Computed Interface Analysis of a Nanobody against Phospholipase A from Thiolapillus sp.

The target is phospholipase A from Thiolapillus sp.; the sequence used may be one domain of it. Phospholipases A cleave fatty acids from phospholipids.

Target sequence: MRFYNDFEFLGMRNVLNDIGIVHQSNGRSGSLSRSWNRVYARFVFESGNLAFAVQPWYRIRENKKNDDNPDIEDYLGNFEFQGAYRWGAHEFGLMFRNNLDFDVNRGAAQLDWSFPIHGRLRGYVQWFNGYGESLIDYNENVNSFGVGVKLTDWL

The site lies mostly on strands, with a few loop residues at its edges. At its center is a patch of small and hydrophobic residues: V44, A51, F52, A53, G83 and A84, with Q82 beside them. Charged residues surround the patch: R2, R13, R42, R86 and K150 are basic, while E46, E91, D112 and D153 are acidic. The loop T152 to L155 adds W154 and L155, an aromatic and an aliphatic side chain.

The binder is a nanobody, numbered sequentially along its chain.

Starting binder sequence: QVQLQESGGGLVQAGGSLRLSCAASGYDDGFYEMGWYRQAPGKEREFVAAIRLSGSADYADSVKGRFTISRDNAKNTVYLQMNSLKPEDTAVYYCAATPLFDFLTLYWGQGTQVTVSS

This is the structural model for those sequences.
Amino acid sequence: MRFYNDFEFLGMRNVLNDIGIVHQSNGRSGSLSRSWNRVYARFVFESGNLAFAVQPWYRIRENKKNDDNPDIEDYLGNFEFQGAYRWGAHEFGLMFRNNLDFDVNRGAAQLDWSFPIHGRLRGYVQWFNGYGESLIDYNENVNSFGVGVKLTDWL
Amino acid sequence: QVQLQESGGGLVQAGGSLRLSCAASGYDDGFYEMGWYRQAPGKEREFVAAIRLSGSADYADSVKGRFTISRDNAKNTVYLQMNSLKPEDTAVYYCAATPLFDFLTLYWGQGTQVTVSS
């Protein structure tokens, strides 16, 4: 369910809000199987060239015999932050998660940069650090870099 | 699957007006930015106008003051009001949309022909 607003808070304009249920699974079997269900809310804000969202969730737990990953919240937490900033033809992105457990703190961050190269070609650089790069490896701490090019204006 | 459907193109005399529409479907999380590009025969596709969720808009210099972009967020629809049309505005006009926080993805419509006769 999606609601569109034009409401300002602390200099940031709330432009979109979502409430929903999401199911995520990897379709594997046995010890490789992962799945979970969440009720989420997402709040999207915009100020000039900056947009960001805060997406908290509540996990709908399965019974113990069907719970493939009972500790997934210890790694992924209960919220995700996303941000985007445009500077001319440059675009920057941020994703952030944290379990807010200051005894055994776990989280993730992703940084993205997209830039023009020539004509319709854009380059991109991406860096991910932390847990939950994939559902199968939600409990693995990774440090990943990606680079690439993309055509943005192709029929 | 996200689909963008343009409408409102046609033939018009110089100095005339047209209003293009583009409706998006496919139940995405919404679009951060929606806009219009155009391609004249034998030329590269060029930016025309874009509008963000907040209503903030950008225009190509060649259309500033003549074209106005607007959007209806509830309908996932973007509009381009084209006034004071010139023969050089003749092109296929393409709708484009970028998902929220997925700026590496750009969706395109199939295009609608605008022809401005002198």

In the starting model, the binder's F101 covers the central patch and its F103 sits among the target's E91, F92, G93, D112 and S114. The binder's D29, E33 and R52 form salt bridges with the target's R42, R86 and E46, respectively. S54 hydrogen-bonds to E46, and L104 lies against Y124. The structures and binding changes reported here are outputs of a prediction model, not measurements, and real binding may differ. Each candidate is compared with the reference, the best design so far.

1. The first candidate carries T98R/F103L, both in CDR3. In the event of these substitutions, affinity for the target will probably increase. T98 has no steady contact with the target, whereas R98 forms a salt bridge with the target's E91, although it also sits near the basic R86. L103 keeps F103's contacts with E91, F92 and D112 but gives up those with G93 and S114. The new charge pairing may account for the gain, but the two changes are not separated. This candidate becomes the reference.

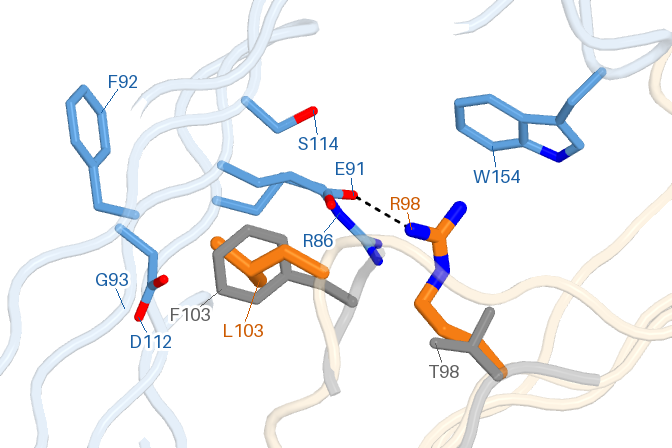
Close-up of T98R/F103L, with the old side chains in gray, the new ones in orange and target residues, including R86, E91, F92 and D112, in blue. Dashes in these pictures mark polar contacts in a single prediction; the text follows the consensus of the predictions, so the two can differ.

2. The next candidate carries L100Y/F101H in CDR3. Following these substitutions, this binder is predicted to bind the target about as tightly as the reference. The modelled pose is different. Y100 gains contacts with the target's R2, L16, D18, R42 and V44, plus a backbone hydrogen bond to R42. H101 leaves the central patch that F101 fills and hydrogen-bonds to D18 and Y40 instead. The new polar contacts possibly offset the lost hydrophobic ones. The reference is unchanged.

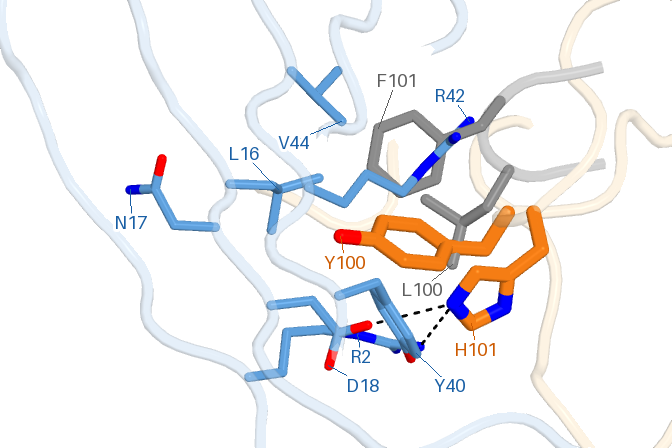
Close-up of L100Y/F101H, with the old binder laid onto the new pose, near the target's R2, L16, D18, Y40 and R42.

3. This candidate carries S54G in CDR2. Once the substitution is made, the binder is expected to grip the target more loosely than the reference does. S54 hydrogen-bonds to the target's E46 through both backbone and side chain. G54 keeps the backbone bond to E46 and adds one to R13, and N73 regains a backbone bond to Y4. Glycine, however, has no side chain to offer the target, which is the likely cost. The reference stays in place.

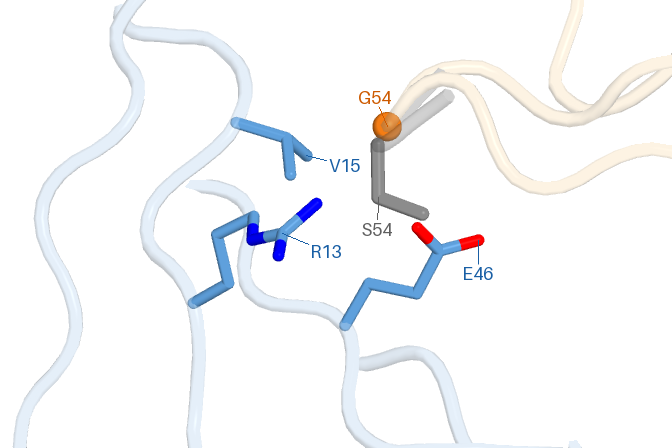
Close-up of S54G, near the target's R13, V15 and E46.

4. Two neighboring CDR3 leucines change in L103P/L104S. In the event of these substitutions, affinity for the target will probably decrease. P103 keeps all of L103's contacts, with the target's E91, F92 and D112. S104 keeps the backbone hydrogen bond to K150 and adds another hydrogen bond there, but loses L104's contact with Y124. Swapping a greasy side chain for a small polar one beside an aromatic ring may explain the drop. The candidate is not carried forward.

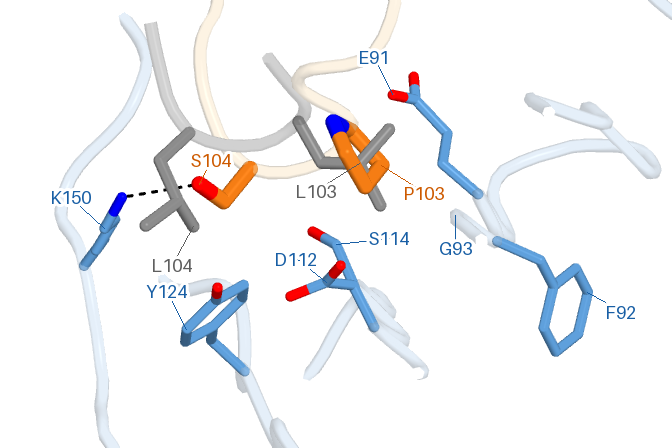
Close-up of L103P/L104S, near the target's E91, F92, D112, Y124 and K150.

5. The same two positions change in L103R/L104A. Following these substitutions, this binder is predicted to bind the target far less tightly. R103 forms a salt bridge with the target's D112 and touches A84, E91 and G93, but it no longer contacts F92. A104 keeps the backbone hydrogen bond to K150 and loses Y124, while W108 loses W154. The new salt bridge apparently does not repay the lost hydrophobic contact. The reference remains as before.

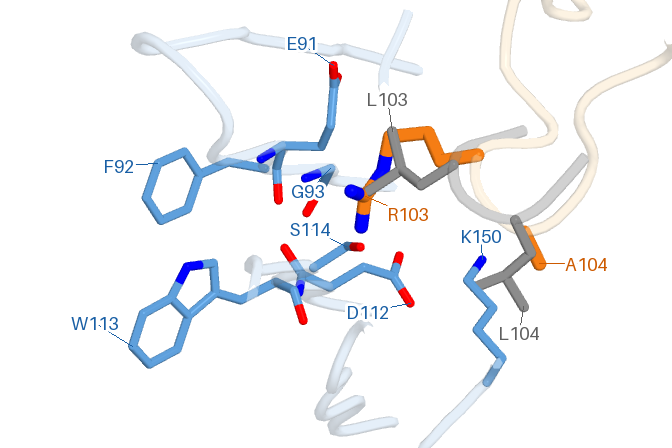
Close-up of L103R/L104A, near the target's E91, F92, D112 and K150.

6. This candidate carries R98L/F101S in CDR3. Once these substitutions are made, the binder is expected to grip the target much more loosely than the reference does. The model finds no dependable placement for this variant, so its contacts cannot be read. What is at stake is clearer: R98's salt bridge with the target's E91, and F101's broad cover over A51, F52, A53, Q82, G83 and A84. Serine is probably too small and polar to fill that patch. The reference is kept.

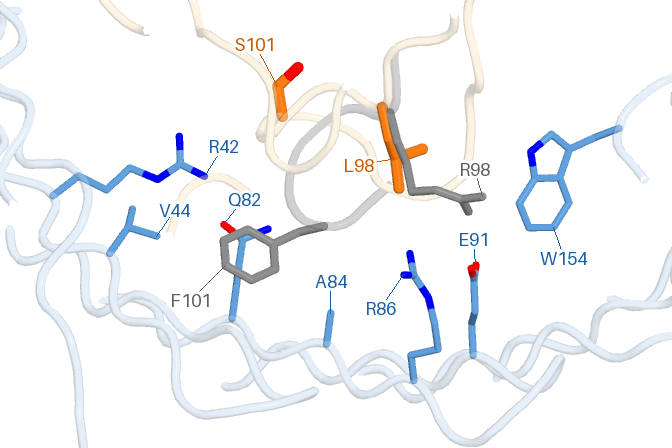
Close-up of R98L/F101S, with the variant laid onto the earlier design's pose, near the target's V44, Q82, A84, R86 and E91.

7. This candidate pairs G30P in CDR1 with R98T in CDR3. In the event of these substitutions, affinity for the target will probably decrease. P30 gains contact with the target's Y4 and L16, where G30 makes little. T98 gives up the salt bridge with E91 and only grazes R86. Elsewhere, F101 loses A84 and L103 loses D112. Loss of the charge pairing at 98 is a plausible cause, though the pair leaves each share unsettled. The reference does not change.

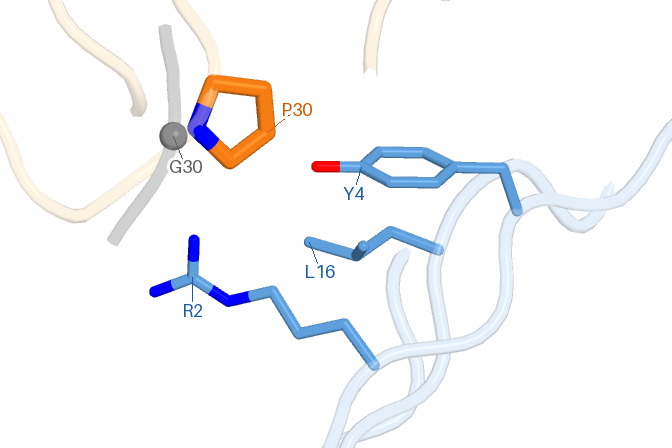
Close-up of G30P, near the target's R2, Y4 and L16.

8. Two CDR2 residues change in R52G/S56R. Following these substitutions, this binder is predicted to bind the target far less tightly. R52 lies against the target's E46 and forms a salt bridge with it, while G52 has no steady contact at all. R56 does not replace that pairing; it comes close to R86, another positive charge. F101 gains a contact with R42. Losing an attraction and adding a repulsion fits the large drop. The reference holds.

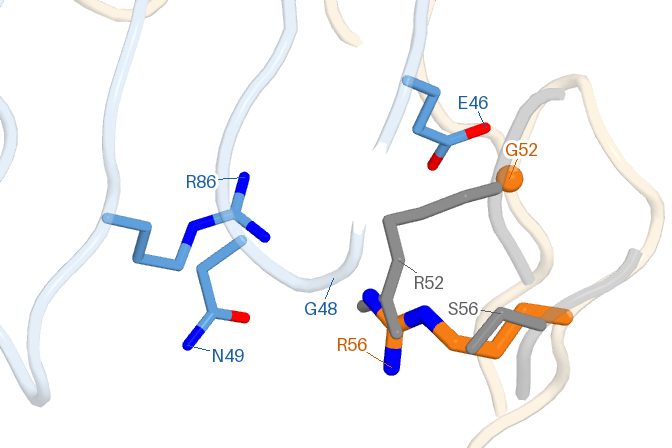
Close-up of R52G/S56R, near the target's E46, G48, N49 and R86.

9. This candidate carries F101N/L103N in CDR3. Once these substitutions are made, the binder is expected to grip the target much more loosely than the reference does. The pose shifts. N101 has only slight contact with the target's R42 and Q82, leaving most of the central patch uncovered, though L100 now reaches A51 and F52. N103 keeps a side-chain hydrogen bond to the backbone of F92. D29 loses its salt bridge with R42. Asparagine is likely too polar for these hydrophobic surroundings. The reference carries on.

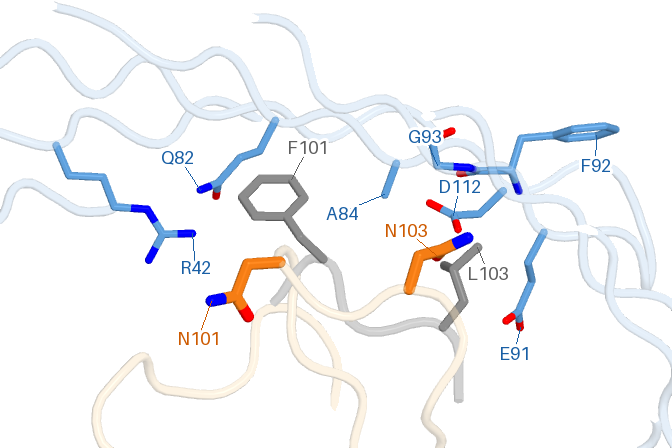
Close-up of F101N/L103N, near the target's R42, Q82, A84, E91, F92 and D112.

10. Positions 103 and 104 change again in L103R/L104S. In the event of these substitutions, affinity for the target will probably decrease sharply. R103 makes only faint contact with the target's A51 and E91, and no salt bridge forms. S104 hydrogen-bonds to K150 but loses Y124. W108 gains D153, while F101 loses A84. L103P/L104S also has S104 and shows a smaller predicted loss, so arginine looks like a poorer fit than proline at 103. The reference is retained.

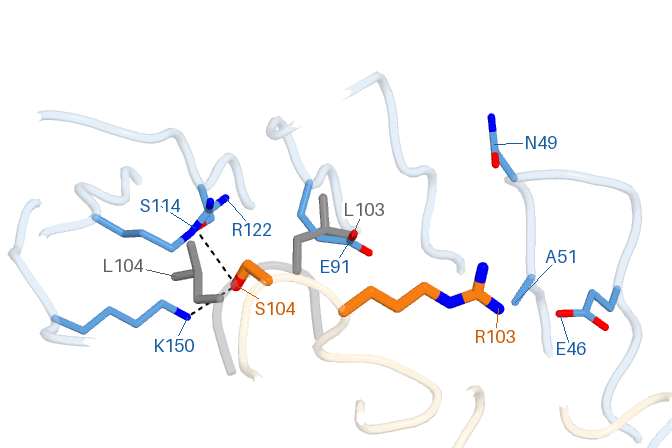
Close-up of L103R/L104S, with the old binder laid onto the new pose, near the target's A51, E91, S114 and K150.

11. This candidate carries S54K alone. Following the substitution, this binder is predicted to bind the target about as tightly as the reference. The pose shifts, and K54 trades both hydrogen bonds to the target's E46 for contact with S47 and G48, while sitting near the basic R13. Y32 moves from E46 and A51 to R86, E33 loses its salt bridge with R86, and P99 gains a backbone hydrogen bond there. The new contacts probably balance the lost ones. The reference is not replaced.

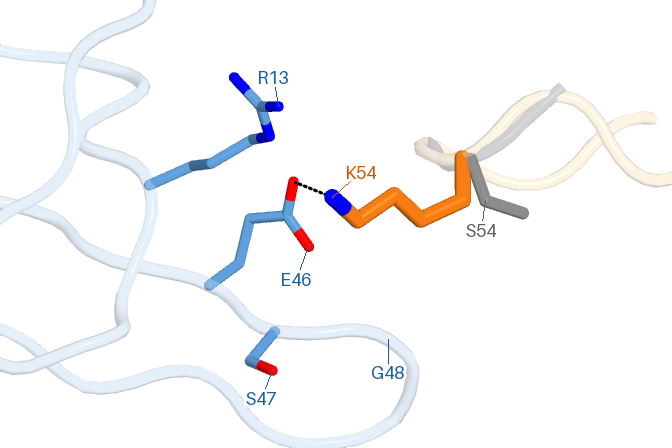
Close-up of S54K, with the old binder laid onto the new pose, near the target's R13, E46, S47 and G48.

12. This candidate carries G30P/S54T. Once these substitutions are made, the binder is expected to grip the target more tightly than the reference does. P30 rests against the target's L16, and T54 gives up S54's hydrogen bonds to E46 for contact with G48. D28 gains a salt bridge with R2, and L53 a backbone hydrogen bond to R13. Y32 moves to R86, and E33 loses its salt bridge there. Added nonpolar surface at 30 and 54 may help, but neither change is isolated. This candidate becomes the reference.

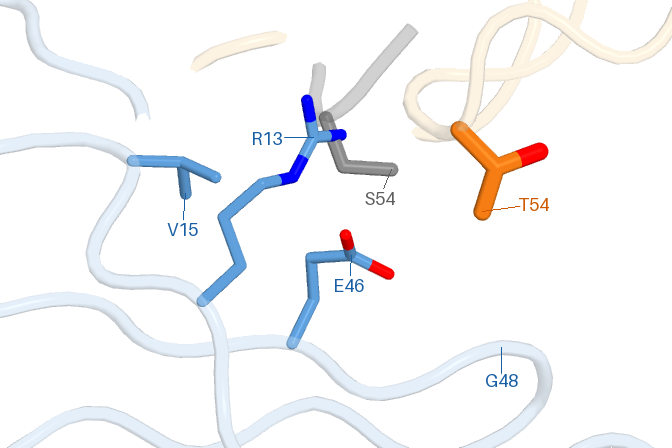
Close-up of S54T, near the target's R13, V15, E46 and G48.

13. Two prolines enter CDR1 in D28P/G35P. In the event of these substitutions, affinity for the target will probably decrease sharply. P28 keeps the backbone hydrogen bond to the target's R2 but loses the salt bridge. G35's slight contact with W154 disappears, as do the backbone bonds from L53 to R13 and P99 to R86. E33 regains its salt bridge with R86. These mixed contact changes do not fully explain so large a drop. The reference stands.

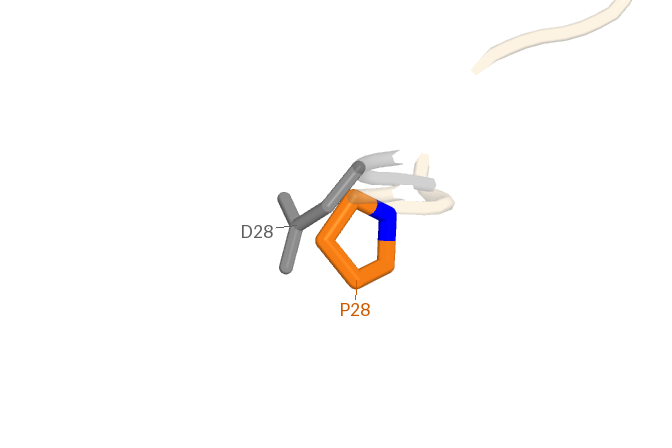
Close-up of D28P, with the old binder laid onto the new pose and no target residue close enough to be drawn.

14. This candidate carries D28W/F101H. Following these substitutions, this binder is predicted to bind the target far less tightly. The pose is different. W28 has no steady contact, so both the backbone hydrogen bond and the salt bridge to the target's R2 are gone. H101 only brushes R42 and Q82, whereas F101 covers V44, A51, F52, A53, Q82, G83 and A84. The uncovered hydrophobic patch is a likely contributor, but the two changes cannot be told apart. The reference persists.

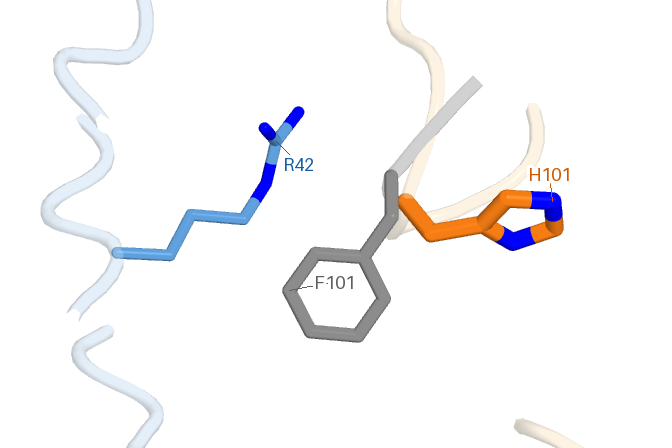
Close-up of F101H, with the old binder laid onto the new pose, near the target's R42.

15. This candidate carries E33R in CDR1. Once the substitution is made, the binder is expected to grip the target more tightly than the reference does. In the reference, E33 touches and hydrogen-bonds to the target's W154. R33 instead contacts L155 and hydrogen-bonds to its backbone through the side chain. Y37 gains a similar bond to W154's backbone, and R98 and L106 now meet L155. D28 loses its salt bridge with R2. Arginine's longer side chain probably engages this loop better. This candidate becomes the reference.

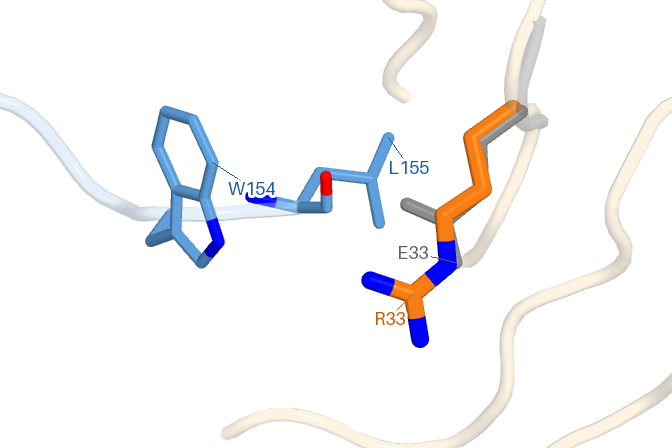
Close-up of E33R, near the target's W154 and L155.

16. This candidate carries T54S/R98D. In the event of these substitutions, affinity for the target will probably decrease. S54 restores the hydrogen bonds to the target's E46. D98 forms a salt bridge with R86 but now sits near the acidic E91, and it loses R98's contacts with W154 and L155. R33 also loses L155. Reversing the charge beside E91 is a plausible cause, since one salt bridge is exchanged for another while the loop contacts go. The reference is unaltered.

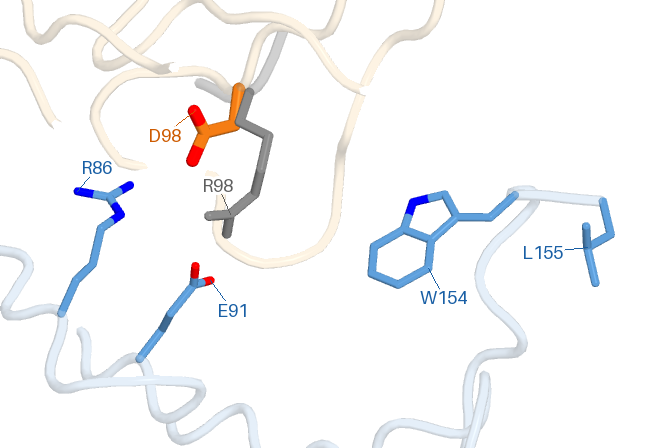
Close-up of R98D, near the target's R86, E91, W154 and L155.

17. This candidate carries P30A/R98D. Following these substitutions, this binder is predicted to bind the target less tightly. A30 makes only light contact with the target's L16. D98 again faces E91, this time without a salt bridge to R86, though it still touches W154. R33 moves from L155 to W154. The repeated loss with D98 suggests that a negative charge suits this spot poorly, but the smaller side chain at 30 may also contribute. The candidate is set aside.

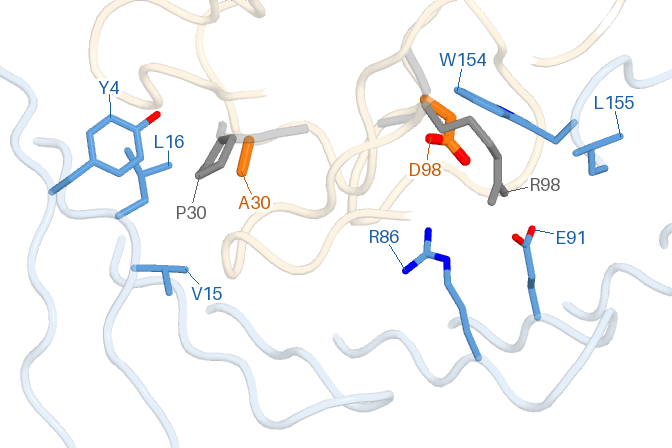
Close-up of P30A/R98D, near the target's L16, R86, E91, W154 and L155.

The best design overall is therefore the E33R candidate, which combines G30P, E33R, S54T, T98R and F103L. It is predicted to bind far more tightly than the starting binder, and its modelled interface is confident.

Final binder sequence: QVQLQESGGGLVQAGGSLRLSCAASGYDDPFYRMGWYRQAPGKEREFVAAIRLTGSADYADSVKGRFTISRDNAKNTVYLQMNSLKPEDTAVYYCAARPLFDLLTLYWGQGTQVTVSS

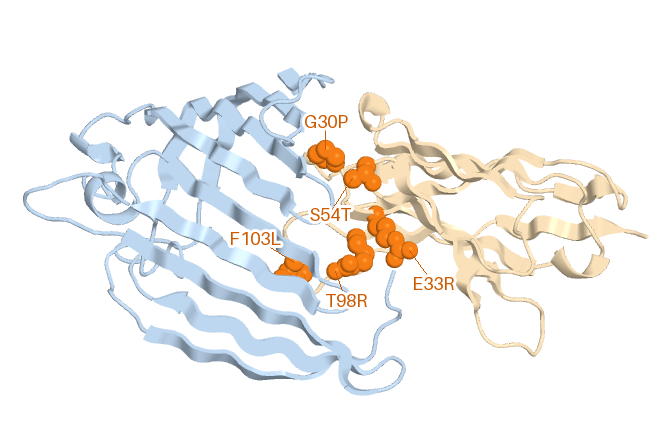
The whole final complex, with the target in pale blue, the binder in pale orange and the side chains that differ from the start shown as orange spheres.

What this target wants from a binder, as far as the predictions show, is a hydrophobic CDR3 core framed by well-placed positive charge. F101 is the centerpiece. The predictions favor a large aromatic side chain there, over the patch from V44 to A84. Serine and asparagine appear only in much weaker candidates, and histidine holds level only once, in a different pose. Each of those changes has a partner, so the cost of losing F101 alone is unknown.

Beside it, leucine is favored at 103, near E91, F92 and D112, and at 104, against Y124. Arginine at 103 fares badly in both candidates that carry it, even when it pairs with D112. Changes at 104 always come with changes at 103, so its own weight is uncertain.

Arginine is favored at 98, where it can pair with E91 and reach the W154 and L155 loop. Every candidate that replaces it with leucine, threonine or aspartate is weaker, though always alongside another change. Arginine at 52 likewise suits E46, and glycine there is best avoided, with the caveat that S56R arrives with it. At 33, the evidence is cleaner: arginine alone improves on glutamate by engaging L155.

At 54, some side chain appears necessary. Glycine alone weakens binding and lysine alone holds level, while threonine appears in a stronger candidate. The hydrogen bonds to E46 therefore seem dispensable. Proline at 30 is compatible with the best design, but its separate value is unproven. At 28, proline and tryptophan are best avoided, although their partners share the blame; the salt bridge from D28 to R2 is not essential, since the best design lacks it.

Overall, the predictions favor keeping greasy side chains over the central patch, placing positive charge beside E46 and E91, and not expecting a new salt bridge to pay for lost hydrophobic contact.